# Side-chain swaps in a minibinder against an Actinomycetes monooxygenase domain protein

The target was an antibiotic biosynthesis monooxygenase domain-containing protein from Actinomycetes.

Target sequence: MFSRIVSMKIREGARADFLDAISRSAVSSVRDEPGCLRFDVCADRLDPHRFFLYQLYTDDEAAEAHRFTEHFLAMSAAADRFVEPGTQIDYSTDVVFGAS

Starting minibinder: SLLGQIRKFKSLVKRMIKKAKEPSQLLNLAYEIAEYLEEKVEDPDATEEEIEAYKKKFFTLMKALEKFLKDNPEFSDFDPEFEEIYNEFLRENS

Folding the sequences together gives this model.
């Protein structure tokens, strides 16, 4: 399994619009992408403008397929309005052990 | 050719990134996808079915950049070059 973990800071005043856009993207991914197993949107308890995405895929091909979806491209276009520049960190990871 | 169109698109996007006042997630993503598609379409072992799938992915990407250009008029100087690539693709793949 392959996971992508994203950390980003959301611009002042954009939190509600971001959550609306990212939740639609997350729902579309889980519904429409057979290889998308989980898409969590987490808020930092200490900084309410810092968010973490946890995305779990069956393999790296499924994670790559996600990047070509219309909902991902739409979210990427919208992200320029939401994400404070220079604050996004993306981690591409292999799942070496999963307890479930 | 599909490969030629992808390369022109990649060059266009790279120049847009260089002119951007702030990093753009869409532009960075578009460059990455164009590099991926270039690599895949260059593969001599790619099947006709695979090439058709890459055409669809490239078209989706061009539609996203079209919307980006409409939403971001500071990039309007790139419109003629984008339209040329887009129209060439439509002529060859309709």
């Amino acid at each position: 399994m392959f996971s992508r973990i994203v950390s980003m800071k959301i611009r002042e005043g954009a939190r509600a619009d971001f959550l609306d856009a990212i939740s639609r993207s997350a729902v579309s991914s889980v519904r429409d992408e057979p290889g998308c197993l989980r898409f969590d949107v987490c808020a930092d308890r200490l900084d309410p403008h810092r968010f973490f995405l946890y995305q779990l895929y069956t393999d790296d091909e499924a994670a790559e397929a996600h990047r070509f979806t219309e909902h991902f491209l739409a979210m990427s276009a919208a992200a320029d309005r939401f994400v404070e520049p220079g604050t996004q960190i993306d981690y591409s990871t292999d799942v070496v052990f999963g307890a479930s | 050719s599909l490969l030629g169109q992808i390369r022109k698109f990649k060059s266009l996007v790279k120049r847009m990134i260089k002119k951007a006042k702030e990093p753009s997630q869409l532009l960075n993503l578009a460059y990455e996808i164009a590099e991926y598609l270039e690599e895949k379409v260059e593969d001599p072992d790619a099947t006709e079915e695979e090439i058709e799938a890459y055409k669809k992915k490239f078209f989706t990407l061009m539609k996203a950049l079209e919307k980006f250009l409409k939403d971001n008029p500071e990039f309007s100087d790139f419109d003629p070059e984008f339209e040329e690539i887009y129209n060439e693709f439509l002529r060859e793949n309709s």

All structures and binding outcomes here were computed predictions, and none was measured in an experiment.

## Round 1: L29N

Next to the starting design, the L29N variant was predicted to bind far better. L29, on binder helix 2, had rested against target R67, F72 and L73. Asparagine kept the F72 contact and hydrogen-bonded to target R67 and S76. Its amide probably suited the spot because it could satisfy polar neighbours that leucine could only cover. This variant became the parent sequence.

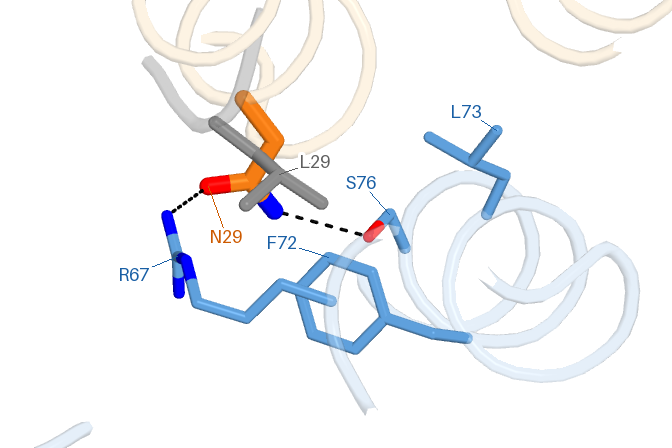
Binder swap L29N, with the old side chain in gray, the new one in orange, and target R67, F72, L73 and S76 in blue. Throughout, dashed lines are the polar contacts of just the one model drawn; the text counts only contacts that most of the models share.

## Round 2: L26Y/E32D/L61S

Modelling placed L26Y/E32D/L61S far below the parent sequence. In the parent, binder L26 lay on target L73, S76 and A77, binder E32 formed a salt bridge with target R67, and binder L61 touched target L73. The variant had no reliable bound position, so the bulkier ring, the shorter acid and the lost hydrophobic side chain all remained suspects.

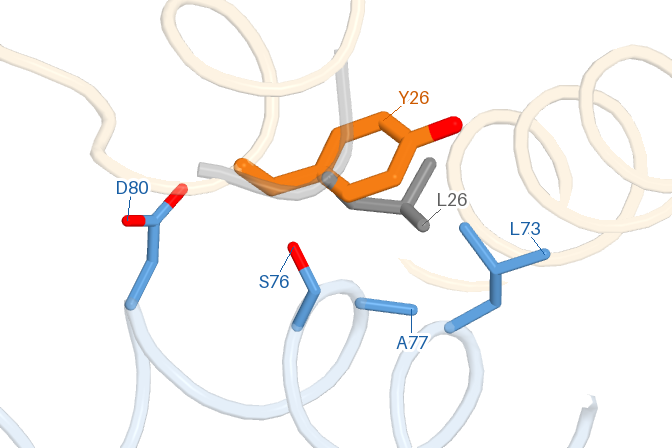
Binder swap L26Y beside target L73, S76, A77 and D80.

## Round 3: Q25S

Built from the parent sequence, Q25S was a far weaker binder in the prediction. Serine at this helix 2 position still touched target S76 and kept the backbone hydrogen bond to target D80, but no longer reached target A79 or Q88. Nearby, binder L26 lost its contacts with target L73 and D80, and binder N29 lost its hydrogen bond to target R67. These knock-on losses may have mattered as much as the local ones.

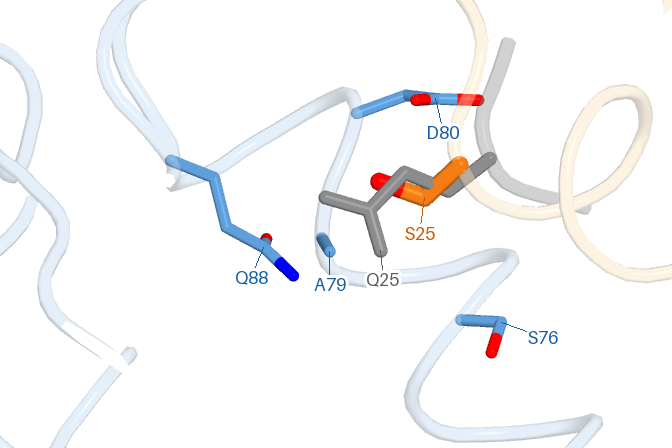
Binder swap Q25S with target S76, A79, D80 and Q88.

## Round 4: Q25F

Predicted binding by Q25F trailed that of the parent sequence. The ring spread over target S76, A79, D80, V83 and Q88, but could not replace glutamine's hydrogen bond to Q88. Binder L26 also lost its backbone hydrogen bond to target D80. Broader coverage of this partly polar patch apparently did not repay those losses.

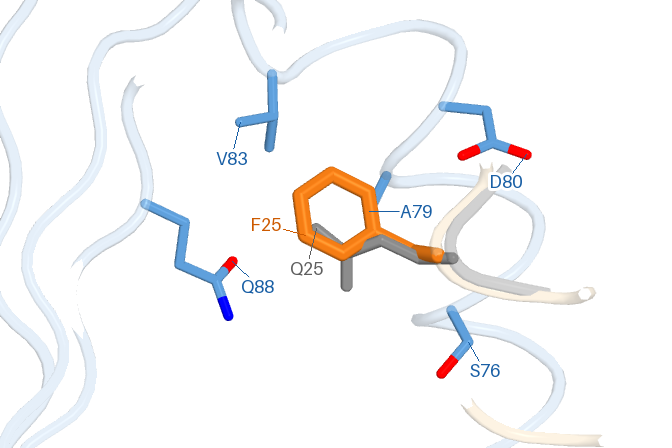
Binder swap Q25F among target S76, A79, D80, V83 and Q88.

## Round 5: Q25S/I33G/T60V

Compared with the parent sequence, Q25S/I33G/T60V was expected to bind better. Binder S25 again gave up target A79 and Q88. G33, on helix 2, only grazed target F68, where isoleucine had packed. On helix 3, V60 traded threonine's contact with target E70 for a light brush along target F68, T69, E70 and L73. Meanwhile binder L37 and L61 gained contacts with target F68, and binder Y36 with target E64.

Unlike in round 3, binder N29 held its bond to target R67. Perhaps the companion swaps let the helices settle differently, though neither was tested alone. All three were carried forward.

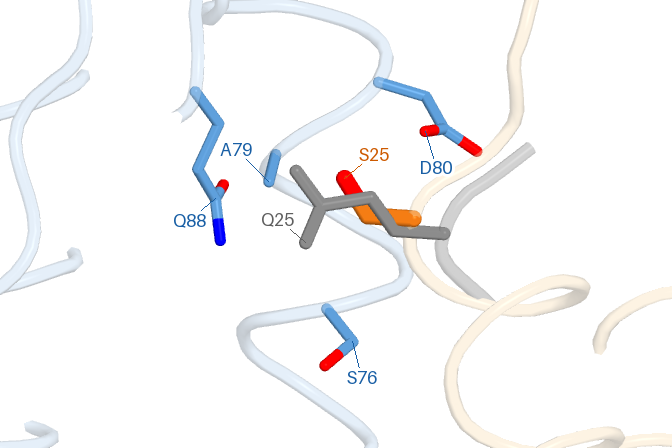
Binder swap Q25S facing target S76, A79, D80 and Q88.

## Round 6: S24R/Y36H/V60W

The prediction put S24R/Y36H/V60W level with the parent sequence. In the binder loop before helix 2, R24 turned a hydrogen bond with target D80 into a salt bridge. Binder H36 kept tyrosine's contacts with target E64 and F68, and binder W60 leaned on target E70. Among the losses were the salt bridge from binder E22 to target R11 and the contact of binder L26 with target L73. Gains and losses may have cancelled, and the parent stayed.

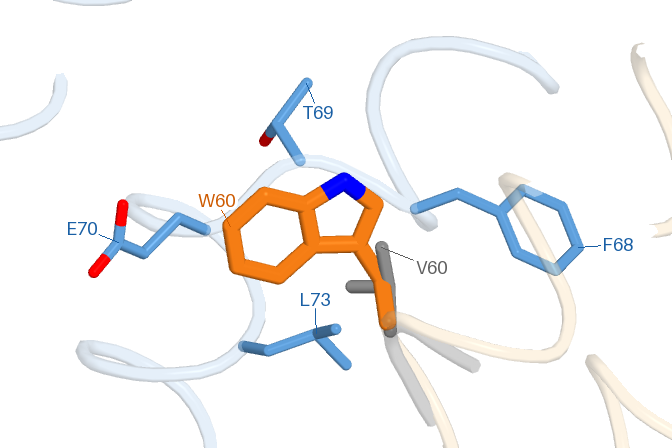
Binder swap V60W near target F68, T69, E70 and L73.

## Round 7: K70E

The K70E variant was modelled as neither stronger nor weaker than the parent sequence. Neither side chain at this helix 3 position made lasting contact with the target, which probably explained why reversing the charge mattered so little. The swap was not kept.

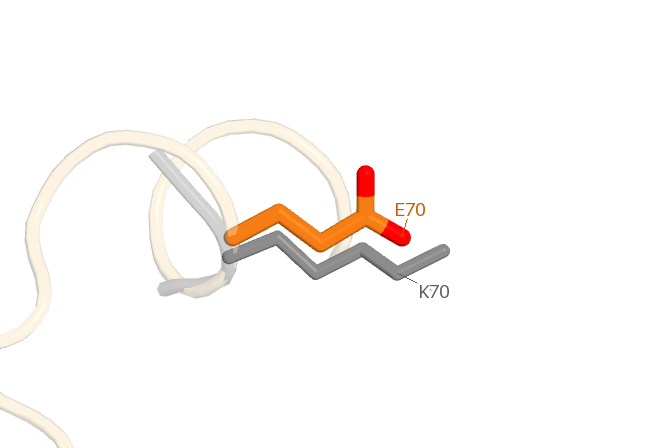
Binder swap K70E, with no target residue close enough to draw.

## Round 8: E32S/V60K/L61E

Computed binding by E32S/V60K/L61E fell far behind that of the parent sequence. No trustworthy complex emerged, so only the old contacts offered clues. E32S removed the acid paired with target R67, V60K added a long charged side chain at the interface's edge, and L61E put a carboxylate where leucine had met target F68 and L73. Burying charge against those hydrophobic residues was a plausible cost, but it was not isolated.

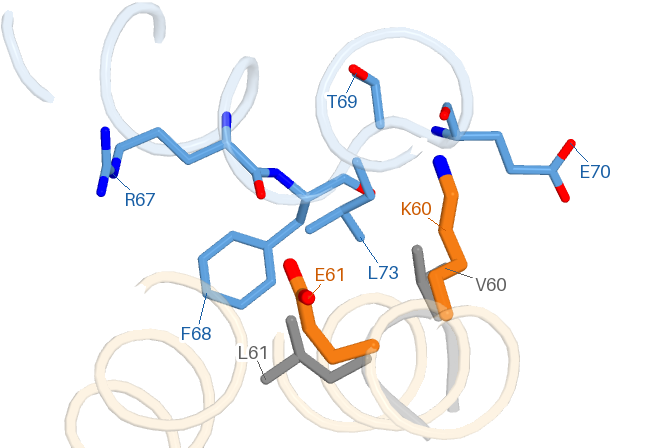
Binder swaps V60K and L61E, laid onto the earlier design's pose, with target R67, F68, T69, E70 and L73.

## Round 9: E22Y/G33Y/L61M

Next to the parent sequence, E22Y/G33Y/L61M was predicted to bind far worse. It could not be placed on the target with confidence. E22Y removed the loop charge that had paired with target R11, G33Y introduced a large ring beside target F68, and L61M reshaped a contact with target F68 and L73. Crowding around F68 was one possible cause.

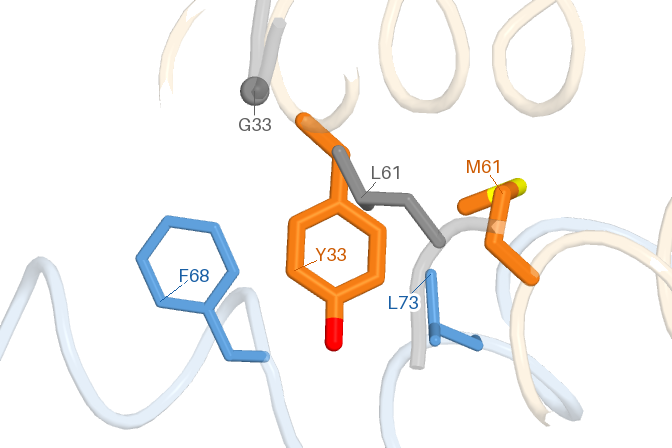
Binder swaps G33Y and L61M beside target F68 and L73.

## Round 10: P23T

Modelling ranked P23T about even with the parent sequence. Proline and threonine both only skimmed target D80, suggesting that this binder loop position contributed little directly. The proline stayed.

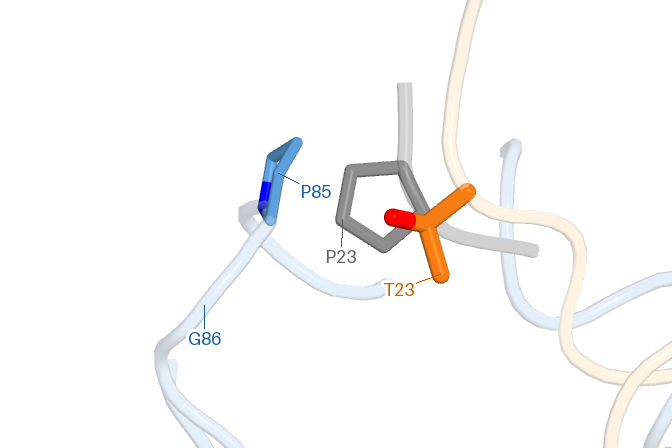
Binder swap P23T with target P85 and G86.

## Round 11: S25E

Made from the parent sequence, S25E was the weaker predicted binder. Glutamate kept serine's contacts with target S76 and D80, reached target A79 and hydrogen-bonded to target Q88. Those added contacts did not explain the drop, although a negative charge near target D80 may have been unwelcome.

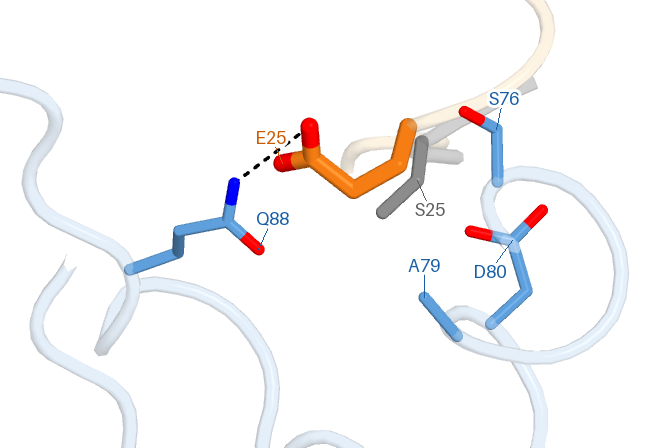
Binder swap S25E next to target S76, A79, D80 and Q88.

## Round 12: L26M/Y36F/A64G

Expected binding by L26M/Y36F/A64G lagged far behind that of the parent sequence. Binder M26 held target L73 and S76 and gained a backbone hydrogen bond to D80, but lost A77. Binder F36 kept the same partners as tyrosine, while G64, on helix 3, lost alanine's contact with target L73. Thinner packing around target L73 and A77 may have hurt, as may glycine's tendency to destabilize helices, but no single swap could be blamed.

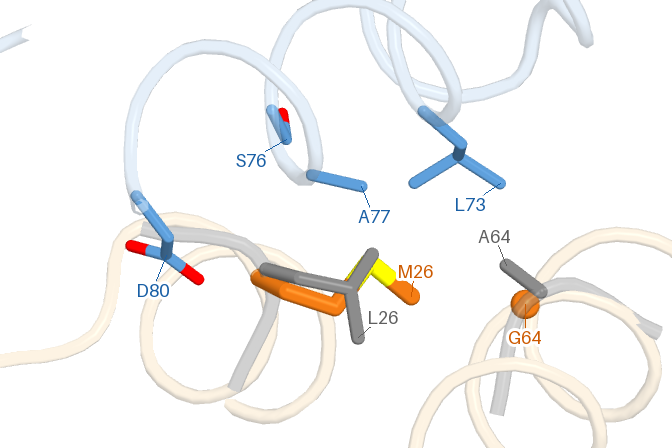
Binder swaps L26M and A64G with target L73, S76, A77 and D80.

## Round 13: F9L

The F9L variant was predicted to bind about as well as the parent sequence. Position 9 sat on binder helix 1 and had no persistent target contact with either hydrophobic side chain, consistent with the flat result. The swap was set aside.

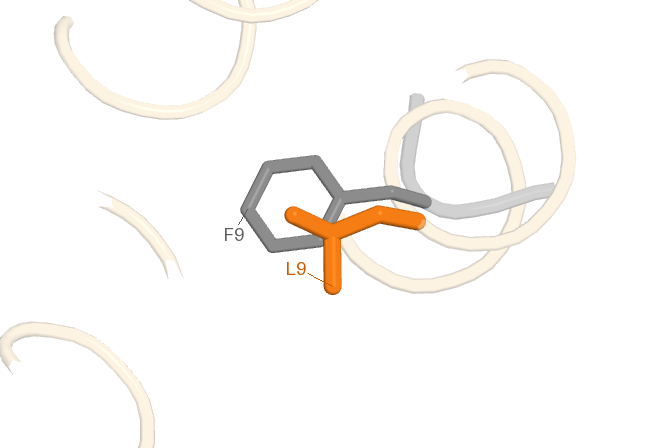
Binder swap F9L, with no target residue within drawing range.

## Round 14: K57A

The calculation placed K57A above the parent sequence. On binder helix 3, alanine touched target F68 just as lysine had. Farther off, binder S25 gained a hydrogen bond to target D80, binder S24 lost its own to that residue, and binder E22 lost its salt bridge to target R11. A small, helix-friendly methyl group may have suited the aromatic ring better than a flexible, charged chain. K57A joined the parent sequence.

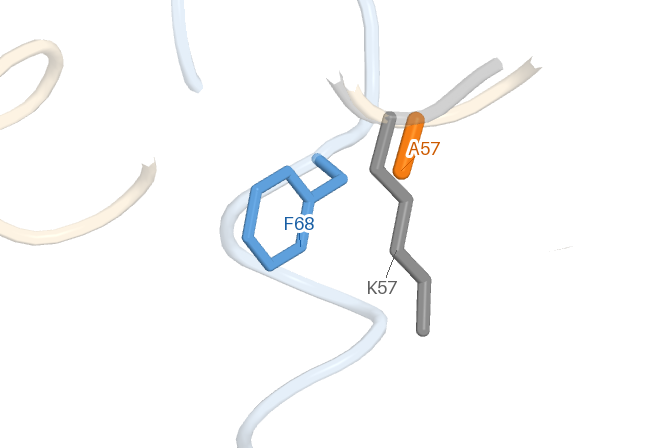
Binder swap K57A against target F68.

## Round 15: E32A

Built on the updated parent sequence, E32A came out neither stronger nor weaker in the prediction. Alanine on helix 2 gave up the salt bridge to target R67 and made no stable contact in its place. The bridge apparently added little, as is common when water competes for surface charges. The parent kept E32.

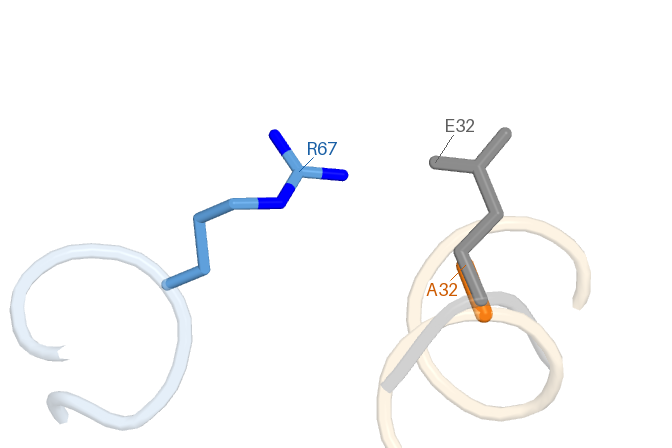
Binder swap E32A opposite target R67.

## Round 16: L26W/Y36H/L37M

Modelled binding by L26W/Y36H/L37M fell far short of the parent sequence's. The variant found no convincing docking position. Binder L26 had fitted against target L73, S76 and A77, while binder Y36 and L37 had both met target F68. Tryptophan may have been too bulky for that stretch of target helix, though disturbed packing at F68 could also have contributed.

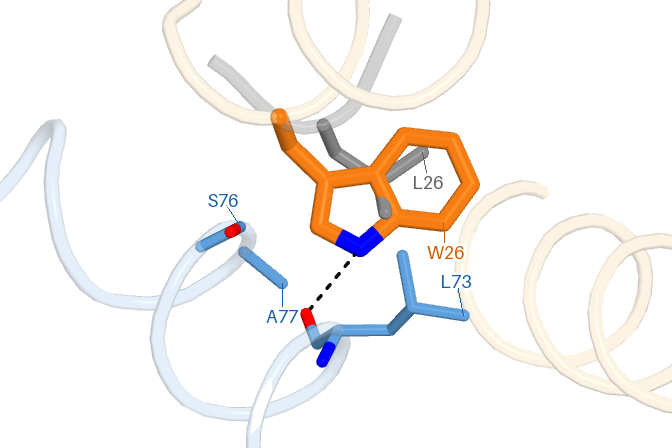
Binder swap L26W beside target L73, S76 and A77.

## Round 17: S25E/L26I/A53S

Against the parent sequence, S25E/L26I/A53S was expected to bind far worse. Its placement was too uncertain to read new contacts. S25E, already unfavorable alone in round 11, removed the hydroxyl bonded to target D80. L26I moved the side-chain branch toward the backbone, possibly spoiling the fit on target L73, S76 and A77. Binder A53, on helix 3, had made no regular target contact.

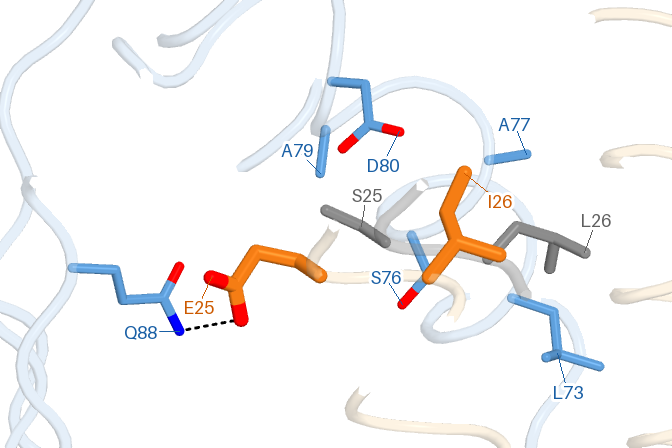
Binder swaps S25E and L26I with target L73, S76, A77, A79, D80 and Q88.

## Round 18: S25Q

The prediction ranked S25Q below the parent sequence. Restoring glutamine recovered the hydrogen bond to target Q88, but lost serine's side-chain bond to target D80 and its backbone bonds to target S76 and D80. Since glutamine had been strongly preferred in round 3, the better residue here evidently depended on the rest of the interface.

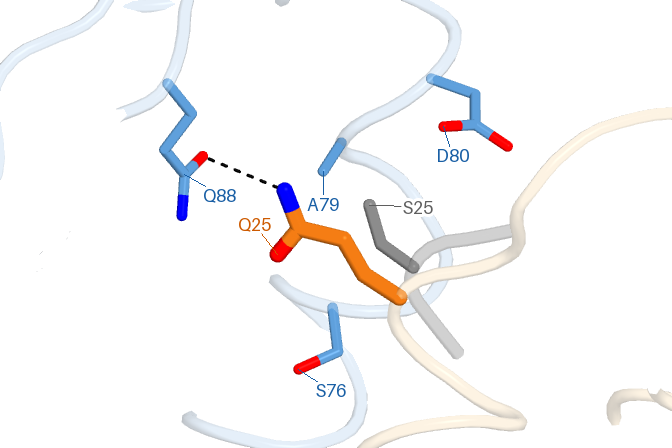
Binder swap S25Q near target S76, A79, D80 and Q88.

## The resulting design and what the predictions favored

The best design came from round 14 and carried Q25S/L29N/I33G/K57A/T60V. It was predicted to bind far better than the start, with a confidently modelled interface.

Final sequence: SLLGQIRKFKSLVKRMIKKAKEPSSLLNNAYEGAEYLEEKVEDPDATEEEIEAYKKAFFVLMKALEKFLKDNPEFSDFDPEFEEIYNEFLRENS

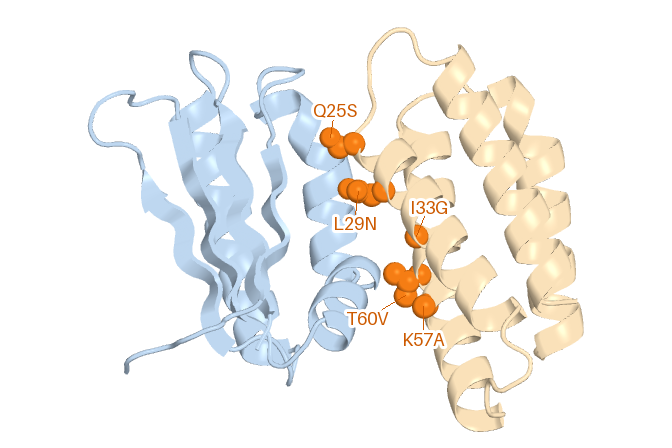
The whole final complex, with the target in pale blue, the binder in pale orange and side chains that differ from the start as orange spheres.

The predictions favored a binder that laid helices 2 and 3 across the target's largely helical E64 to D80 surface. The clearest single gain was asparagine at binder position 29, hydrogen-bonding to target R67 and S76. Hydrophobic contacts surrounded it: binder Y36, L37, A57 and L61 on target F68, and binder L26, L61 and A64 on target L73. Alanine was preferred to lysine at 57. Serine at 25, bonded to target S76 and D80, was favored only in designs that also had G33 and V60. The salt bridges from binder E22 and E32 appeared dispensable.

The predictions argued against phenylalanine or glutamate at binder position 25, despite their extra contacts. Every variant that replaced binder L26 or L61 also fared far worse. Those swaps always came with others, so keeping both leucines was the cautious reading rather than a proven requirement.